The binder covered a stretch of β-sheet on an ester cyclase from the Terrabacteria group, along with neighbouring loops and a short helix. It was a 70-residue minibinder that laid two helices across this surface. All structures and binding changes described here were predicted by computer, and none was observed experimentally.

Target sequence: MDAHRNKQNLQRLYDEVMNDHRVDAADELITPDRPDHDPNLPPEFTEGREGFKRLFEMFIEAFPDLSFRNEHMVAEGDLVAAHSLMRGTHRGAFMGIPPTGRSFSVYASDVCRFTDDGLISEHWGVFDMGSLMGQLGVSPPDRA

Starting binder, the initial working design: MSKPKFDFEEFLRPNYENYAKQFLRIERIASKDEGISEETVELLFEFAQQLSEIFEKNGYDLEEFLRRLR

For binding to the target, N15->S was predicted to be strongly detrimental. Binder N15, in the first helix, had hydrogen-bonded to target N40 and the backbone of target F127 and M129. The variant could not be placed reliably, and serine was probably too short to span these partners.

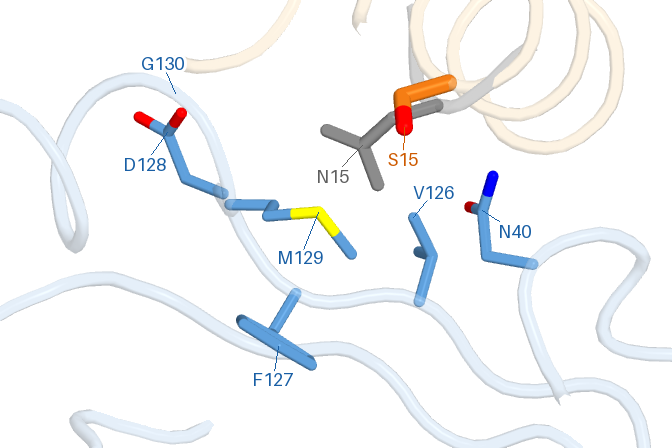
N15->S on the earlier pose near target N40, F127 and M129, with the old side chain gray, the new one orange and target residues blue. The close-ups each come from a single predicted structure, whose polar contacts are dashed; some don't hold up in repeat predictions, and the text doesn't count them.

P14->K with Q50->F yielded a binder expected to grip much less firmly, with no dependable placement. Binder P14 had only grazed target P39 and N40, whereas Q50, in the second helix, had hydrogen-bonded to target H83 and rested against Y107. Phenylalanine cannot keep that bond, although either mutation could have been responsible.

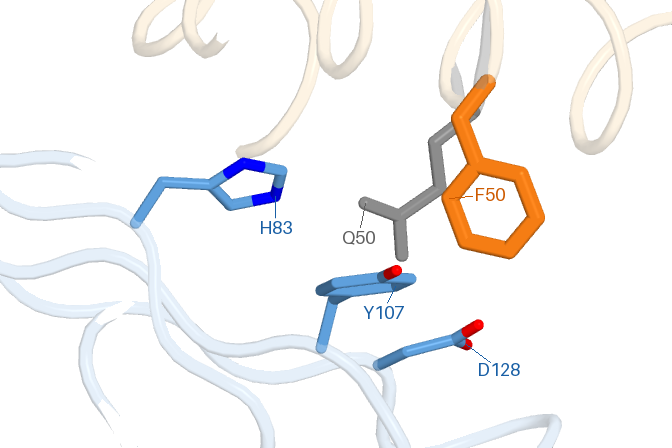
Q50->F on the earlier pose, near target H83 and Y107.

Introducing R25->W and Q50->I gave far looser predicted binding. Binder R25 had lain against target V111 and W124, and the variant's position was uncertain. Rigid tryptophan may have fitted poorly, or isoleucine may have cost the bond to target H83.

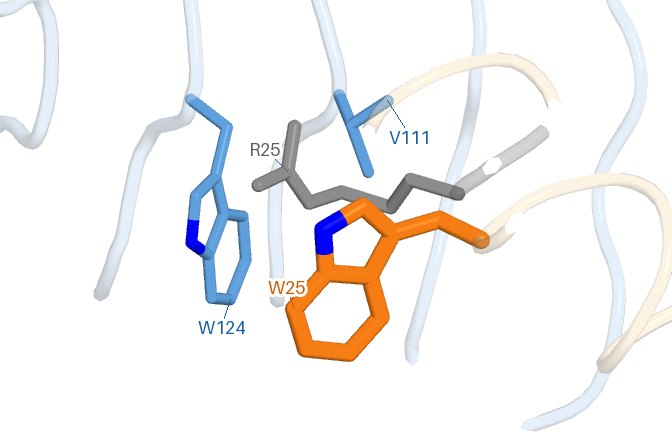
R25->W beside target V111 and W124.

Together, N15->A and E39->L greatly destabilized the modelled complex, leaving its arrangement unresolved. Binder E39 had touched target H72 and hydrogen-bonded to the backbone of target M73. Both mutations removed polar groups, so the loss could not be assigned to one.

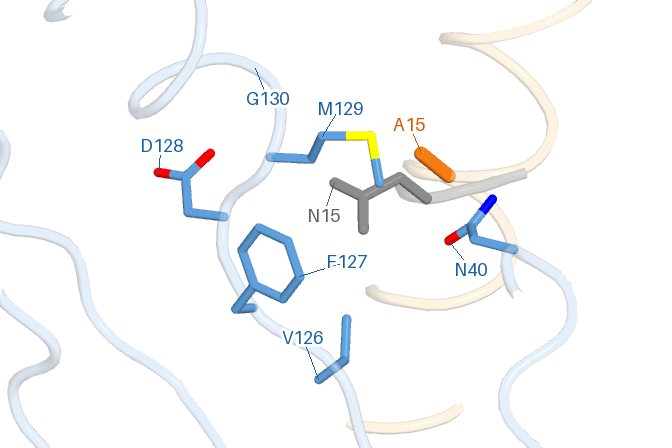
N15->A on the earlier pose, near target N40, F127 and M129.

In the N15->L variant, the predicted hold was much weaker, again without a trustworthy placement. Leucine is about the size of asparagine but has no polar atoms in its side chain, which suggested that filling the space was not enough.

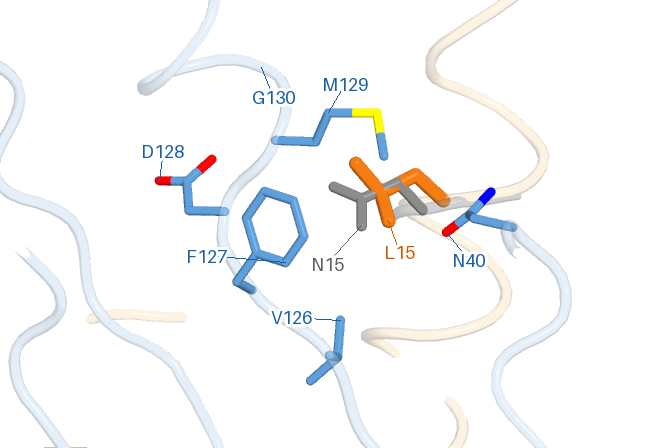
N15->L on the earlier pose, near target N40, F127 and M129.

The mutation I29->M was computed to benefit binding. Isoleucine had contacted target L79 and V111, while methionine kept L79, left V111 and reached E76 and A81. Binder K32 lost its own contact with target E76. A longer, flexible nonpolar chain seemed to suit this part of the sheet, and the variant became the working design.

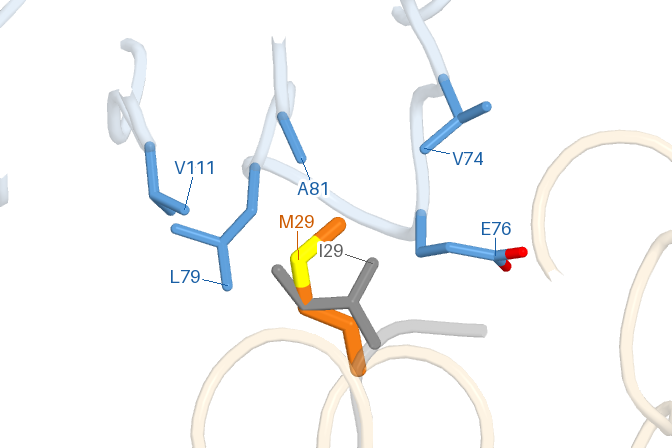
I29->M among target E76, L79, A81 and V111.

T40->F produced a binder predicted to grip less firmly. In the working design, threonine had hydrogen-bonded to target E76. Phenylalanine instead pressed against target V74, E76, L79, V80 and A81, but the binder shifted, and its N15 lost the bonds to the target backbone. The ring apparently gained local contact at the expense of the overall fit.

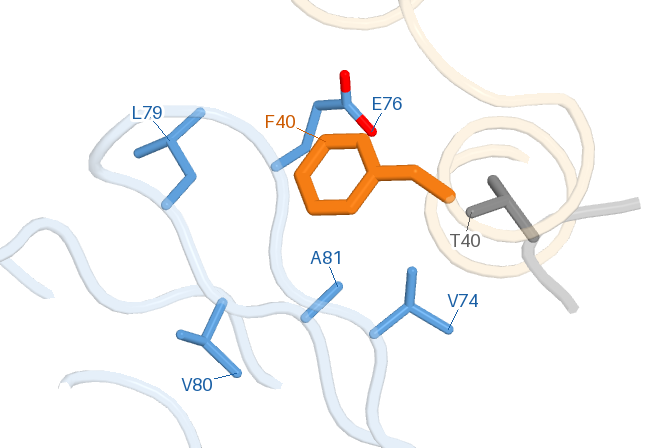
T40->F among target V74, E76, L79, V80 and A81.

With K3->Y and R25->W, modelled binding loosened drastically, and no reliable arrangement emerged. Binder K3, in the N-terminal loop, had merely brushed target S139. Tryptophan at position 25 had now accompanied large losses with different partners, making it the likelier cause, though it was never tested alone.

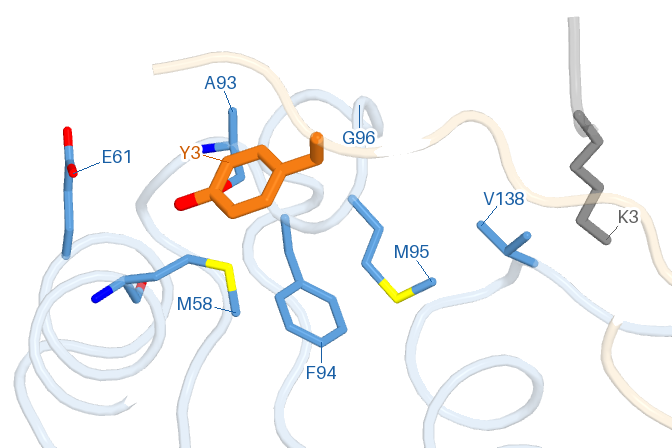
K3->Y on the earlier pose, near target F94, M95 and V138.

M29->G was predicted to destabilize the complex severely, and the binder's location became uncertain. Glycine removed the side chain that had covered target E76, L79 and A81. It also tends to weaken helices, so both effects may have contributed.

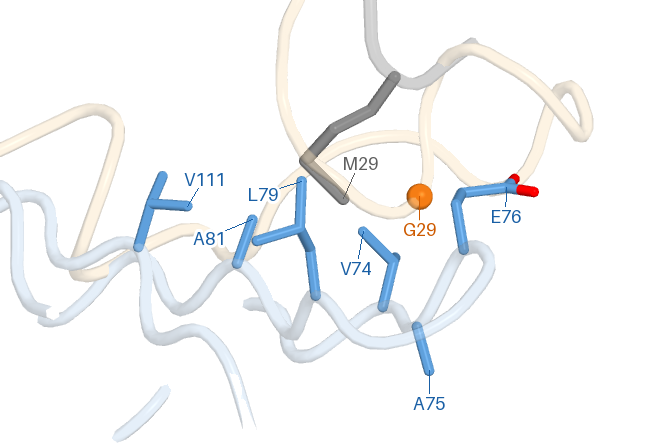
M29->G on the earlier pose, near target E76, L79 and A81.

In the variant carrying I26->V and E46->D, the computed hold was stronger. Valine drew back from target A81 and V111, while aspartate preserved the hydrogen bond to target H72. Elsewhere, binder F8 gained contact with target V138 and S139, and binder K32 returned to target E76. The shorter side chains may have let the helices settle better, but their effects were not separated. Both entered the working design.

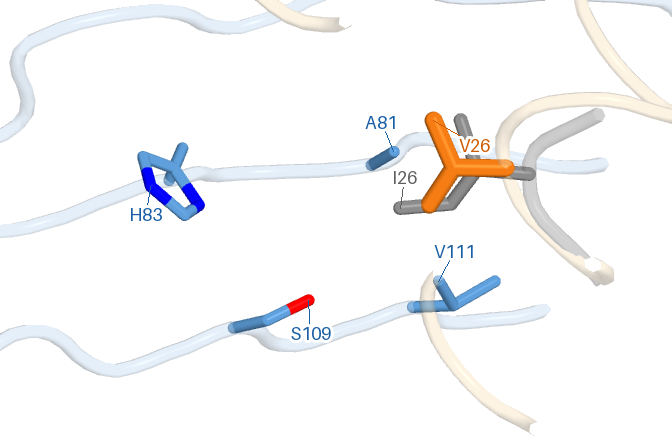
I26->V beside target A81 and V111.

Q22->N was essentially neutral for predicted binding. The shorter amide still hydrogen-bonded to the target's S109 side chain and the backbone of S109 and W124, giving up only some close contact with S109. Either amide evidently reached these strands, and the working design stayed unchanged.

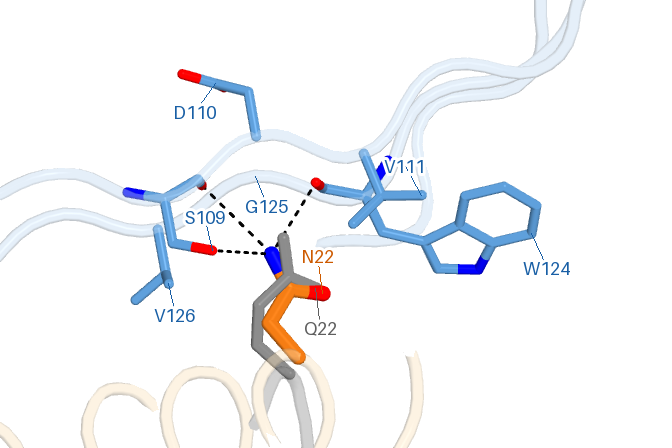
Q22->N beside target S109, W124 and V126.

N15->H with E42->Q yielded a binder expected to grip about as firmly, and neither was kept. Asparagine's bond to the backbone of target F127 gave way to a histidine bond to target N40 and contact with M129. Glutamine leaned more fully against target H72. Unlike serine, alanine or leucine, histidine offered both reach and polarity, which may explain why it was tolerated.

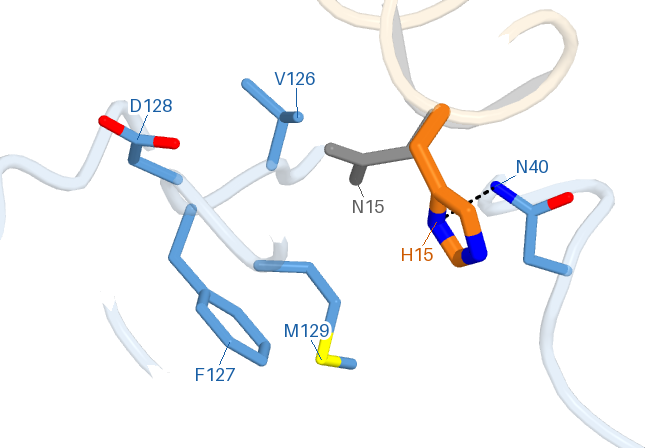
N15->H near target N40, F127 and M129.

Introducing N18->S left modelled binding steady. Serine retained contact with target P39 but lost V126 and the hydrogen bond to the backbone of target G125. Those interactions apparently mattered little, and the mutation was not adopted.

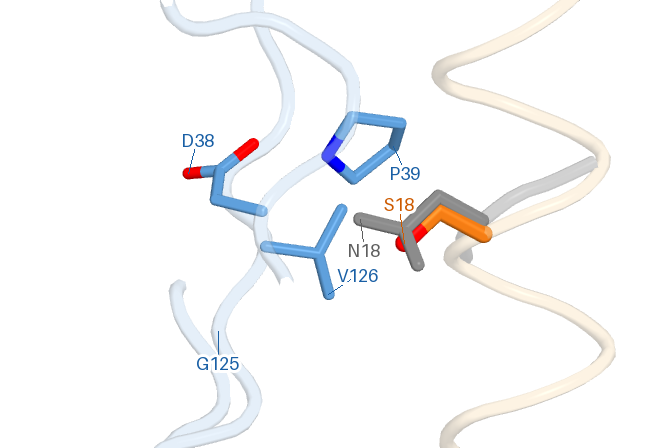
N18->S near target P39, G125 and V126.

E42->L left the predicted stability of the complex about the same. Glutamate and leucine both only skimmed target H72, suggesting a peripheral position where charge counted for little. The working design kept glutamate.

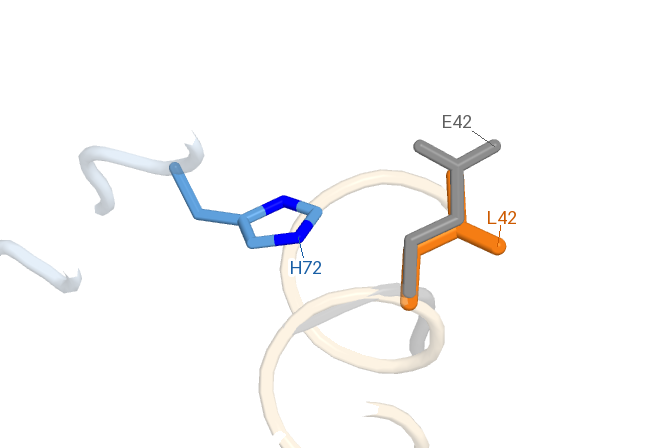
E42->L beside target H72.

In the F6->M variant, the computed hold was likewise nearly unchanged. Phenylalanine, in the binder's N-terminal loop, had touched target M95 and M133, whereas methionine found no lasting partner. Binder F8 also left target V138 and S139. These outlying contacts seemed dispensable, though F6 was retained.

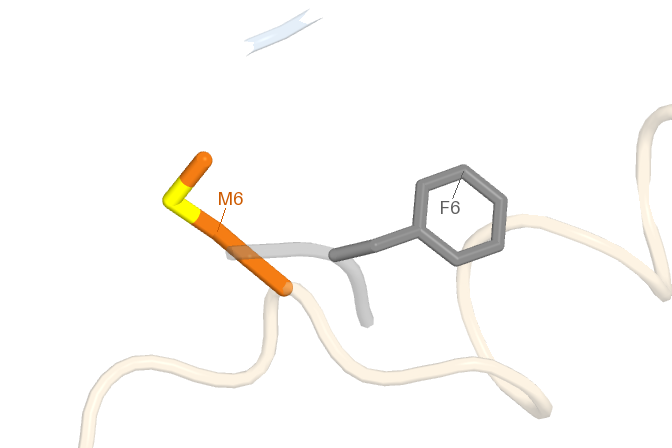
F6->M, with the old binder overlaid on the new pose and no target residue close enough to draw.

Combining Q22->N with L43->M was predicted to be beneficial. Asparagine kept the hydrogen bonds to target S109 and W124. Methionine maintained leucine's contacts with target H72, V74 and H83 and added A81 and A82. Binder Y16 gained bonds to target D128 and the G130 backbone, while binder N18 and E39 lost theirs to the target backbone. Because Q22->N alone had been neutral, methionine's wider coverage probably supplied the gain, alone or in concert with it. Both joined the working design.

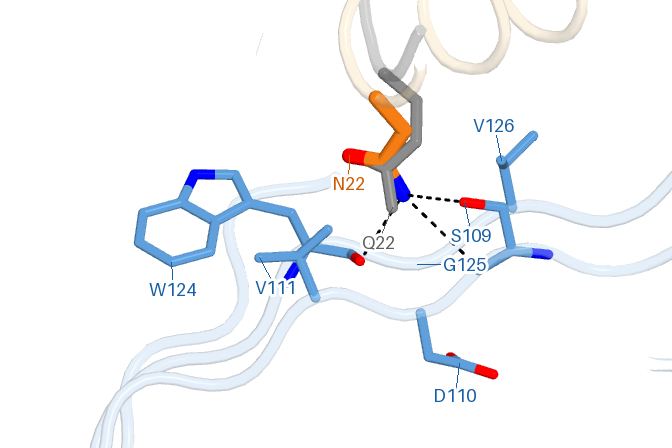
Q22->N beside target S109, W124 and V126.

I54->Y gave a binder expected to grip far less firmly. Isoleucine, in the second helix, had nestled against target Y107 and D128, but tyrosine made no persistent contact. Binder Y16 lost its bond to the target G130 backbone, and binder Y19 its bond to target H83. The ring was probably too bulky for the site.

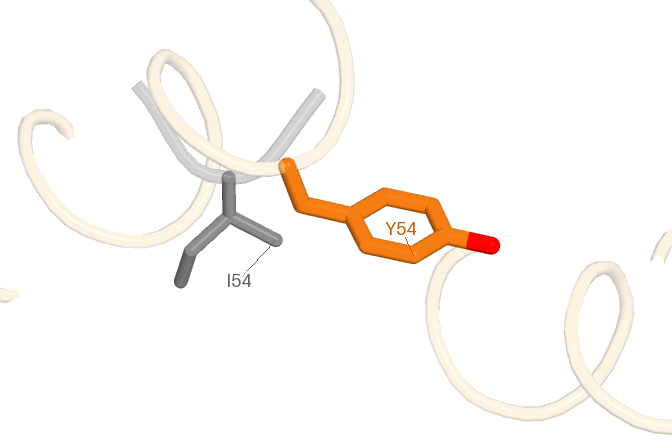
I54->Y, with the old binder overlaid on the new pose and no target residue close enough to draw.

With I54->R, predicted binding was looser. Arginine formed a salt bridge with target D128 and a hydrogen bond to S131, yet it abandoned target Y107, and the same bonds from binder Y16 and Y19 disappeared. The new polar interactions apparently could not replace the fit of a compact nonpolar residue.

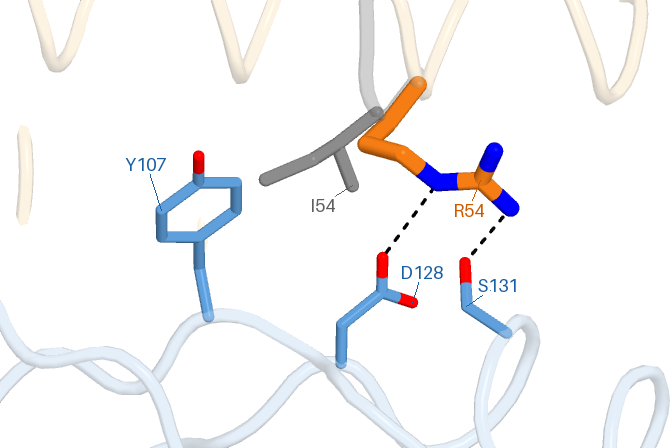
I54->R near target Y107, D128 and S131.

The best design overall carried Q22->N, I26->V, I29->M, L43->M and E46->D. It was predicted to bind far better than the starting binder, and its interface was modelled with confidence.

Final sequence: MSKPKFDFEEFLRPNYENYAKNFLRVERMASKDEGISEETVEMLFDFAQQLSEIFEKNGYDLEEFLRRLR

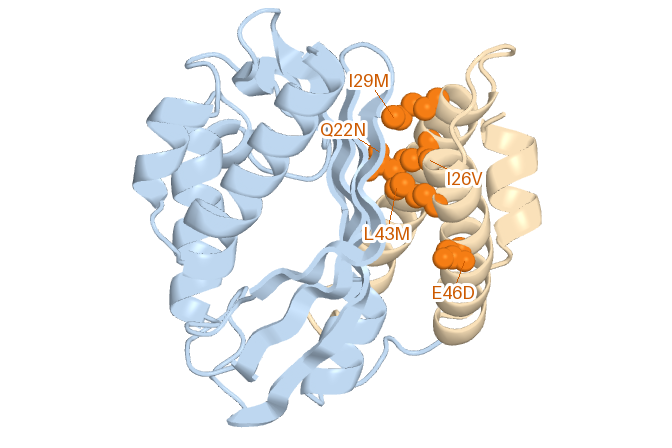
The final complex, with the target pale blue, the binder pale orange and side chains that differ from the start as orange spheres.

The predictions favored a binder that paired hydrogen bonds to the target backbone with flexible nonpolar cover for its sheet. Binder position 15 called for a polar side chain with enough reach, such as asparagine or histidine, near target N40, F127 and M129. Either amide served at position 22, against target S109 and W124. Methionine was favored at binder position 29 and probably 43, over the patch around target V74 and A81, and compact isoleucine at 54, against target Y107 and D128. Binder Y19, never mutated, lay at the centre of the modelled interface. The evidence for keeping binder R25 and Q50, and for preferring V26 and D46, came only from paired mutations.

The predictions disfavored small or nonpolar residues at binder position 15, glycine at 29, phenylalanine at 40, tyrosine or arginine at 54, and probably tryptophan at 25. Positions 6, 18 and 42 tolerated the substitutions tried. An added contact, even a salt bridge, brought no predicted benefit when it came with the loss of the hydrogen bonds that seemed to seat the binder.